# Reshaping a small binder against Cas2, one variant at a time

The target was CRISPR-associated endoribonuclease Cas2 from the TACK group of archaea, in a sequence that may cover only one domain of the protein. Cas2 is best known for working with Cas1 when CRISPR systems store fragments of foreign DNA.

Target sequence: MQYILVYDVSEDDVRNKLRRLLEDYGAKRIQYSAFTAELEEPQLMEIMQKAERLLRGVNGSLIAIPVCSKDESKRISIGRRMEETTVF

The site centred on the target's strands. I4, V6, I30, I63 and I65 offered a greasy surface, while Q31 and Y32 offered backbone for hydrogen bonds. At one side sat the acidic D8, next to V9 and S10. At other edges lay the loop around V67 and I76, the helical D71 and E72, and F88 near the chain's end.

The binder was a 69-residue miniprotein with four strands and one helix.

Starting binder sequence: GPKFKLEIVAVGNIIVLEIEAKGRKFPFVLEVHEDGSPTMLLESPRASPETKAYAHRVAARLEAILKSQ

In the starting model, the binder's V11 and I14 rested on the target's I4, and its L41 and L42 covered I65 and I63. The binder's R46 paired with the target's D8, and R61 on the helix met F88. No laboratory measurements went into this account: the structures and the effects on binding are all computational predictions.

Each variant below is compared with the parent, meaning the best design so far. A variant predicted to bind better became the next parent; otherwise the parent stayed as it was.

## Y to W at position 54

Y54 sat on the binder's helix and had no steady contact with the target. The mutation exchanged one aromatic side chain for a larger one.

With W54, this binder was predicted to grip the target about the same, so the parent was kept. W54 found no steady contact either. Probably the swap changed little because neither ring had a firm partner.

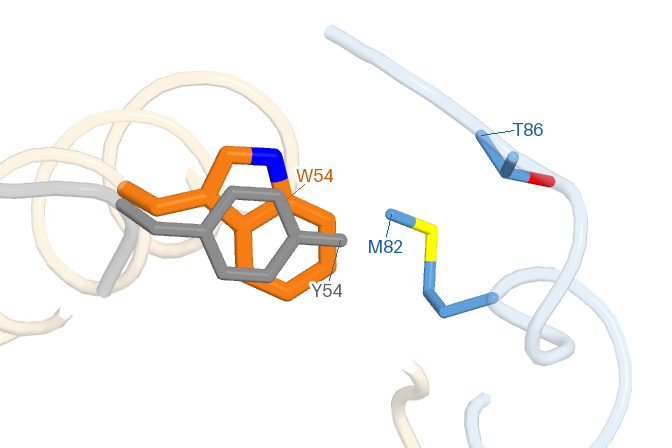
Close-up of Y54W near the target's M82 and T86, with the old side chain in gray, the new one in orange and the target in blue. In every panel, a dashed line is a polar contact in that particular model; the text goes by what most predictions agree on, which may be fewer bonds.

## R to H at position 46

R46 lay in a binder loop, packed against the target's D8, V9 and S10, and its positive charge formed a salt bridge with D8.

The variant was predicted to be destabilizing for binding, and the parent stayed. The model gave no trustworthy placement for this complex, so H46's contacts cannot be read. A likely reason is charge: histidine is often neutral, which would make it a weaker partner for an acidic residue.

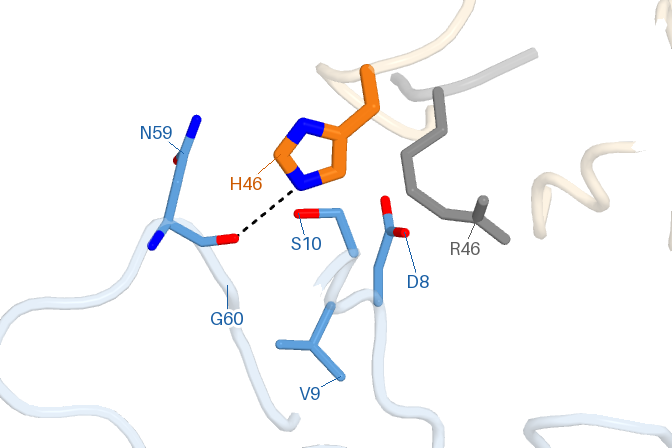
Close-up of R46H beside the target's D8, V9, S10, N59 and G60.

## I to L at position 14, with R to E at position 46

I14, on the binder's second strand, packed on the target's I4 and I65. R46 held the same salt bridge to D8 as before. This variant changed both, one to a similar greasy side chain and the other to the opposite charge.

The complex formed by the target and this double variant was predicted to be looser than with the parent, which was retained. Again the modelled pose was too uncertain to give new contacts. E46 would probably repel the target's D8, since both are acidic, but the pair does not show how much I14L contributed.

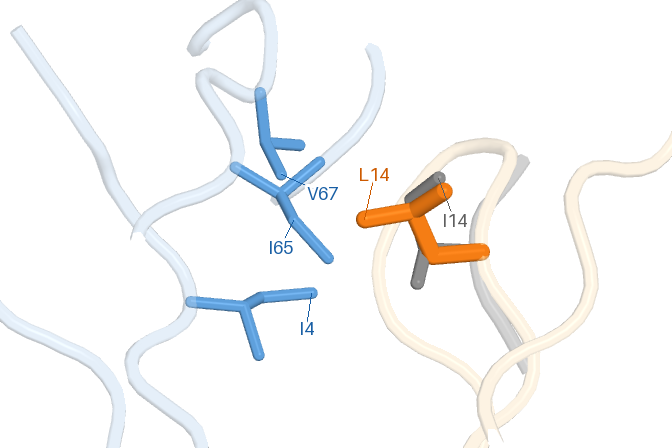
Close-up of I14L, laid onto the earlier design's pose, near the target's I4, I65 and V67.

## L to F at position 42

L42, on the binder's fourth strand, packed on the target's I63. The mutation kept the side chain hydrophobic but made it larger and aromatic.

Upon this change, the complex was predicted to form far more readily, and the variant became the new parent. F42 packed on both D8 and I63. The binder also shifted in its pose, and its V58 gained contact with the target's F88. The larger ring probably covered more of the surface around I63, though the shift may have contributed.

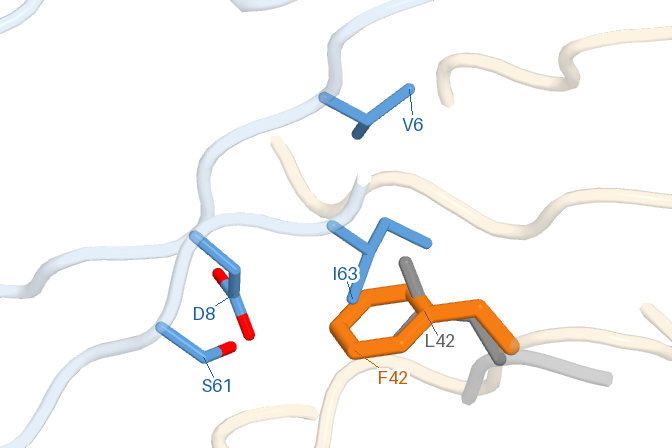
Close-up of L42F against the target's V6, D8, S61 and I63.

## I to T at position 8

I8, on the binder's first strand, packed on the target's M82. Threonine is smaller and carries a hydroxyl group.

Following this mutation, the target was expected to be bound better than by the parent, so T8 was carried forward. Yet T8 made only light contact with Q31 and G79, and the packing on M82 was gone. Elsewhere, the binder's R46 gained contact with the target's N59. These contacts do not clearly explain the gain; a polar side chain may simply suit this spot better than a greasy one.

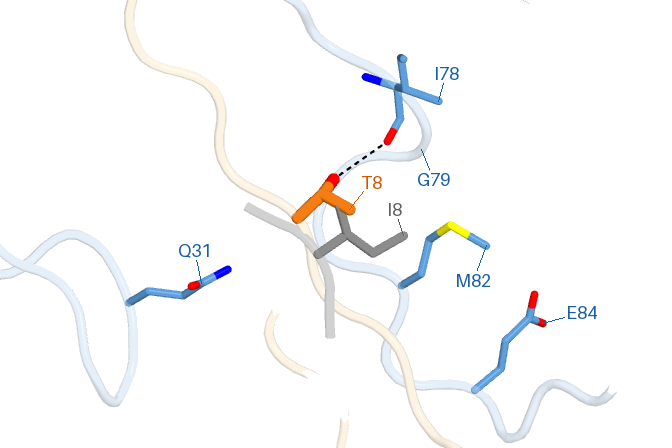
Close-up of I8T near the target's Q31, I78, G79, M82 and E84.

## E to D at position 7, with P to L at position 27

E7, on the first strand, used its backbone to hydrogen-bond with the target's Q31. P27, on the third strand, packed on V6, D8 and S33. Both were changed together.

With these two mutations, this binder was predicted to grip the target much worse, and the parent was kept. D7 preserved the backbone bond to Q31. L27 still packed on V6 and S33 but lost D8. The binder's E18 gained a side-chain hydrogen bond to the backbone of Y32 while losing its packing on Q31. The lost D8 contact may have mattered, but the pair leaves the blame unassigned.

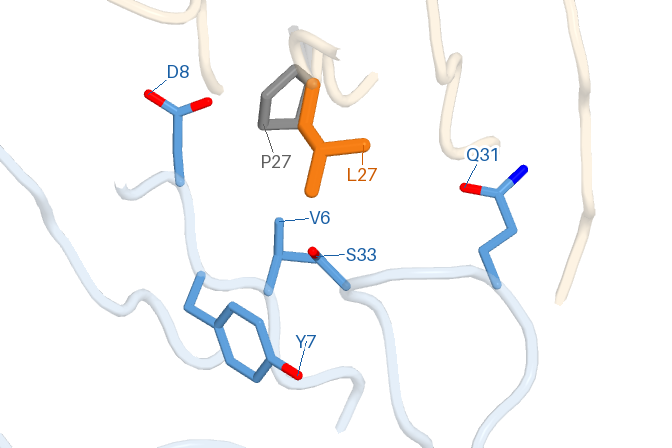
Close-up of P27L near the target's V6, Y7, D8, Q31 and S33.

## K to N at position 3

K3, in a loop near the start of the binder, only brushed the target's T85. Asparagine is shorter and uncharged.

The variant was predicted to be neutral for binding, and the parent remained. N3 made no steady contact, and R46 lost its packing on N59. The likeliest reading is that K3 had too slight a contact for its loss to count.

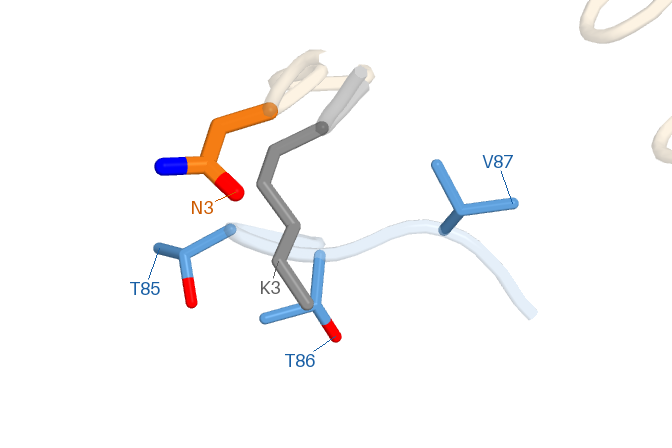
Close-up of K3N near the target's T85, T86 and V87.

## E to R at position 31, with G to K at position 36

E31 lay on the third strand and G36 on the fourth, and neither had a steady contact with the target. Together the mutations removed one negative charge and added two positive ones.

The complex bearing both changes was predicted to be tighter than with the parent, and the pair was carried forward. Neither R31 nor K36 gained a steady contact, while E18 lost its packing on Q31 and R46 its packing on N59. The contacts therefore do not explain the improvement, nor can it be assigned to one mutation.

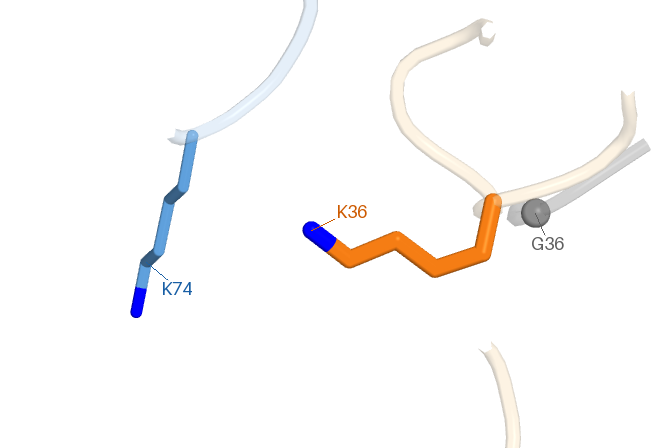
Close-up of G36K near the target's K74.

## V to Y at position 9, with G to D at position 12

V9, on the first strand, packed on the target's I30 and Q31. G12, in the loop that follows, lightly touched V67 and I76. The variant put a large aromatic residue at the first position and an acid at the second.

Upon these mutations, the complex was predicted to form far less readily, so neither was kept. Y9 still packed on I30 and Q31, and D12 packed on V67 and C68 while its side chain hydrogen-bonded to the backbone of C68. I14 gained contact with V67, and E18 with Q31. More contacts thus accompanied a much poorer prediction, which they cannot explain. Tyrosine's bulk may have strained the fit, but the pair does not isolate it.

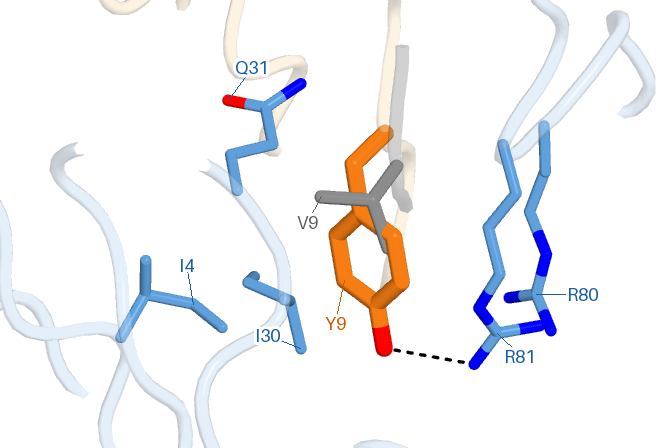
Close-up of V9Y near the target's I4, I30, Q31, R80 and R81.

## V to L at position 16

V16, on the second strand, packed on the target's Q31 and also hydrogen-bonded to it through its backbone. Leucine is slightly larger and equally greasy.

Following this mutation, the target was expected to be bound as well as by the parent, which stayed in place. The pose shifted: L16 packed on I4 and I30, the contacts with Q31 were lost, and V9 no longer packed on I30. New greasy contact probably offset what was given up.

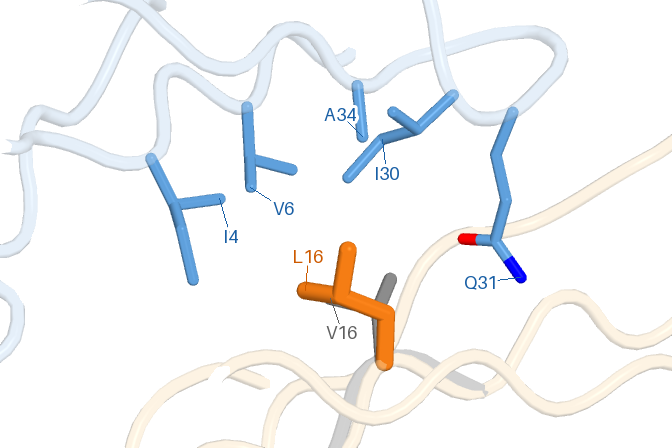
Close-up of V16L, with the old binder laid onto the new pose, near the target's I4, V6, I30, Q31 and A34.

## F to L at position 42

F42 packed on the target's D8 and I63. This variant restored the leucine of the starting design, now among the other mutations carried forward.

With L42 back, this binder was predicted to grip the target much worse, and F42 was retained. L42 packed on V6 and I63, losing D8, while the binder's I15 gained contact with I78. The smaller, non-aromatic side chain probably covered this patch less well, in keeping with the earlier change in the other direction.

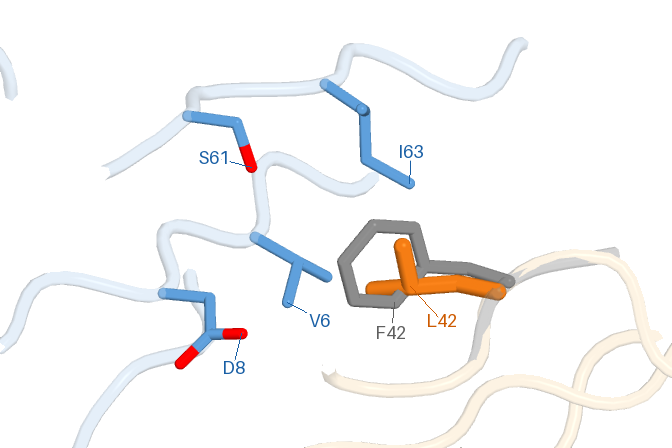
Close-up of F42L against the target's V6, D8, S61 and I63.

## V to L at position 16, with P to A at position 45

V16 again began with its packing and backbone bond on Q31. P45, in the loop beside R46, only brushed the target's D8. Here the leucine was combined with alanine at position 45.

The variant was predicted to be stabilizing for binding, and both mutations were carried forward. L16 packed on I4 and I30, as it had alone. A45 formed a backbone hydrogen bond to D8, R46 gained a side-chain bond to the backbone of V9, and V58 packed on F88, though V9 lost I30. Since V16L alone had been neutral against the same parent, P45A probably mattered, either by itself or together with L16. Alanine's backbone can hydrogen-bond in ways that proline's cannot.

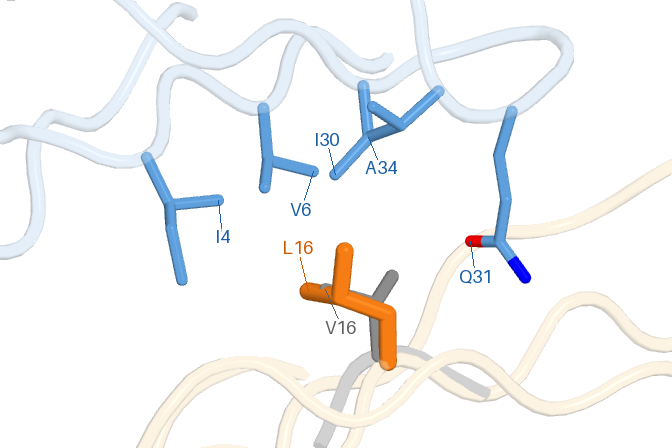
Close-up of V16L, from the variant that also carried P45A, near the target's I4, V6, I30, Q31 and A34.

## V to L at position 9

V9 now packed on the target's Q31 alone. Leucine offered a longer hydrophobic side chain.

The complex bearing L9 was predicted to be no different in strength from the parent's, so V9 stayed. L9 reached I30, Q31 and R80. P2 and F4 gained contacts with V87, and L16 with Q31. Against that, T8 lost its side-chain bond to the backbone of G79, and V58 and R61 left F88. The gains and losses probably balanced.

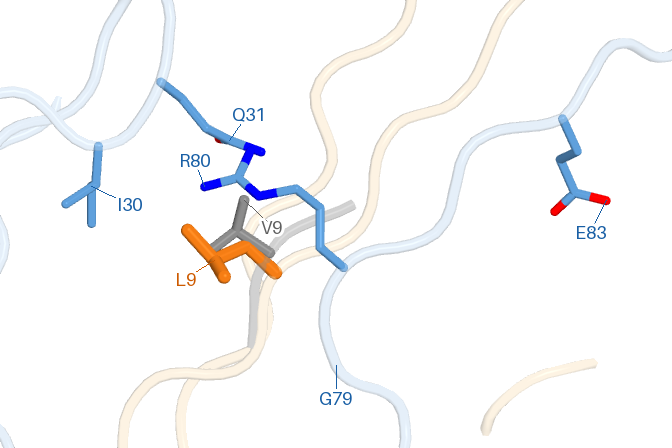
Close-up of V9L near the target's I30, Q31, G79, R80 and E83.

## I to M at position 15

I15, on the second strand, packed on the target's I76. Methionine is also hydrophobic but more flexible.

Upon this mutation, the complex was predicted to form as readily as before, and the parent was kept. M15 still packed on I76. G12 gained a backbone hydrogen bond with I76, E34 met K74 and L66 met I76, while T8 lost its bond to G79 and V58 its contact with F88. One greasy side chain probably served much like the other here.

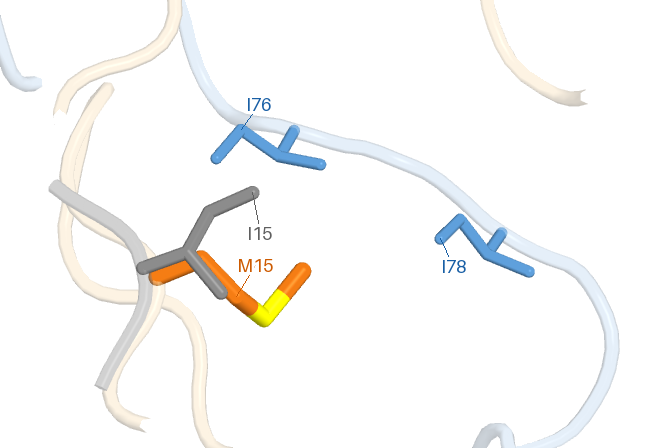
Close-up of I15M near the target's I76 and I78.

## G to H at position 12, with I to R at position 15

G12 lightly touched the target's V67, D71, E72 and I76, and I15 packed on I76. Both became larger, more polar residues.

Following these mutations, the target was expected to be bound as well as by the parent, which was retained. H12 packed on V67, but R15 on the binder found no steady contact. L16 gained a backbone bond to Q31, while T8 lost its bond to G79 and V32 its contact with I76. H12's packing may have compensated for the loss at position 15, though the pair cannot confirm it.

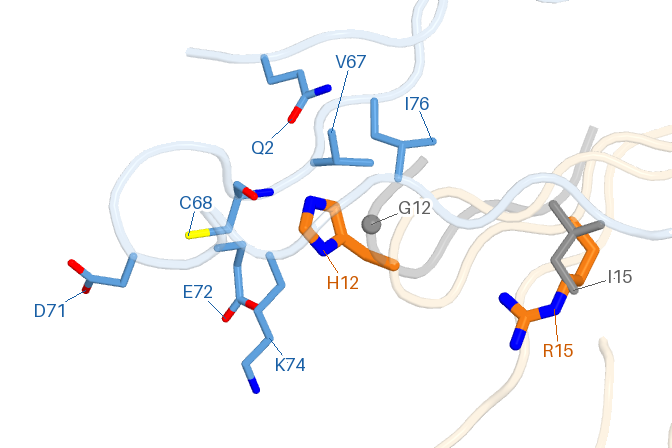
Close-up of G12H and I15R near the target's Q2, V67, C68, D71, E72, K74 and I76.

## T to Q at position 8

T8 formed a side-chain hydrogen bond to the backbone of the target's G79. Glutamine is longer but still polar.

With Q8, this binder was predicted to grip the target about the same, so T8 remained. Q8 packed on R81 and shared a backbone hydrogen bond with it. P2 and F4 gained contacts with V87, whereas V11 lost V67, and V58 and R61 lost F88. One polar residue probably substituted for another, with new contacts replacing old.

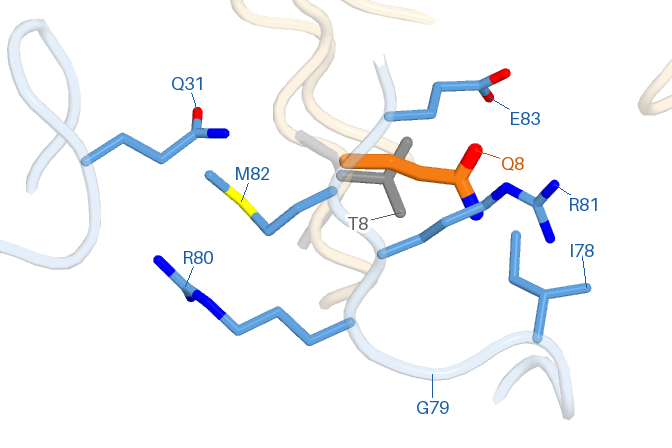
Close-up of T8Q near the target's Q31, I78, G79, R80, R81, M82 and E83.

## L to V at position 41, with R to V at position 46

L41, on the fourth strand, packed on the target's I65. R46 packed on D8, V9 and S10, with a salt bridge to D8 and a side-chain bond to the backbone of V9, despite lying close to the target's like-charged R15.

The double variant was predicted to be destabilizing for binding, and the parent stayed. V41 had no steady contact, and V46 merely brushed D8 and N59. P27 lost S33 and V29 lost V6, while L62 gained F88. Valine has no charge with which to pair with D8, a probable cause, but L41V may have contributed.

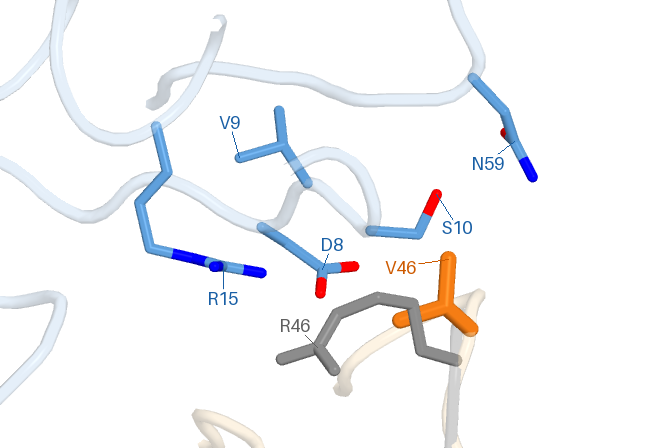
Close-up of R46V near the target's D8, V9, S10, R15 and N59.

## G to K at position 12

G12 lightly touched V67, D71, E72 and I76. Lysine brought a long, positively charged side chain close to two acidic residues.

The complex bearing K12 was predicted to be no different in strength from the parent's, so G12 was kept. K12 packed on V67 and shared a backbone hydrogen bond with I76, but no salt bridge to D71 or E72 appeared. The binder's E34 came close to the like-charged E72, and V58 lost F88. The new packing probably brought little net benefit.

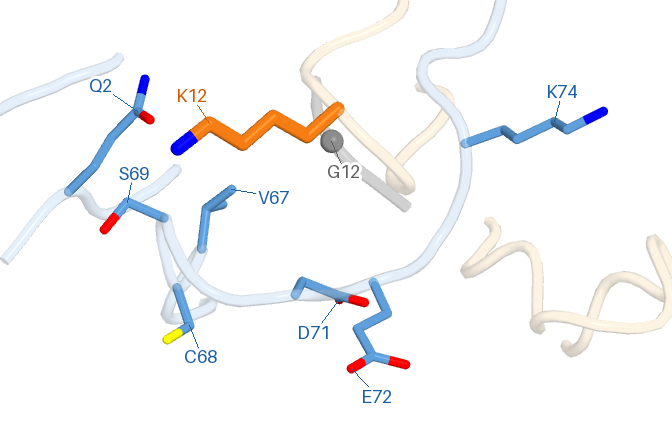
Close-up of G12K near the target's Q2, V67, C68, S69, D71, E72 and K74.

## The best design

The best design overall was the variant that added V16L and P45A to L42F, I8T, E31R and G36K. It was predicted to bind far better than the starting binder.

Best binder sequence: GPKFKLETVAVGNIILLEIEAKGRKFPFVLRVHEDKSPTMLFESARASPETKAYAHRVAARLEAILKSQ

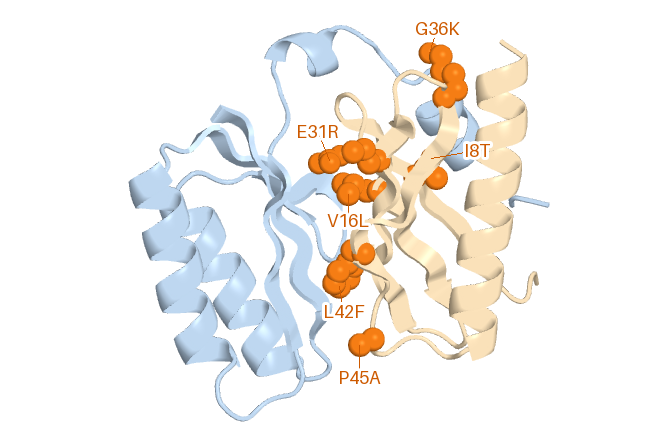
The whole complex, with the target in pale blue, the binder in pale orange and the side chains that differ from the start as orange spheres.

## What this target wants from a binder

The predictions favored a large aromatic side chain at position 42, over the target's I63 and beside D8. This was the clearest lesson: phenylalanine helped greatly when introduced, and leucine hurt greatly when restored.

Next to it, D8 favored a positive charge. R46 was the better choice in every comparison; histidine was worse alone, while glutamate and valine were worse in pairs. Neutral or acidic residues there are best avoided. Alanine at position 45 was favored alongside L16, with a backbone bond to D8, and S44 added a side-chain bond to the same residue.

The middle of the site called for hydrophobic side chains: I14 and L16 on I4, V29 on V6, and L41 on I65. The exact shapes needed at positions 14 and 41 remain unsettled, because both were tested only alongside changes to R46. P27 is worth keeping, although its replacement was never tested alone.

At position 8, polar threonine was favored over isoleucine, and glutamine did as well. Positions 9, 12 and 15 tolerated several residues, but Y9 combined with D12 is a pairing to avoid. The helix met F88 through Y54, V58 and R61, yet several variants lost some of these contacts without a predicted penalty. Finally, R31 and K36 helped as a pair without touching the target steadily, a reminder that contacts alone do not account for every prediction.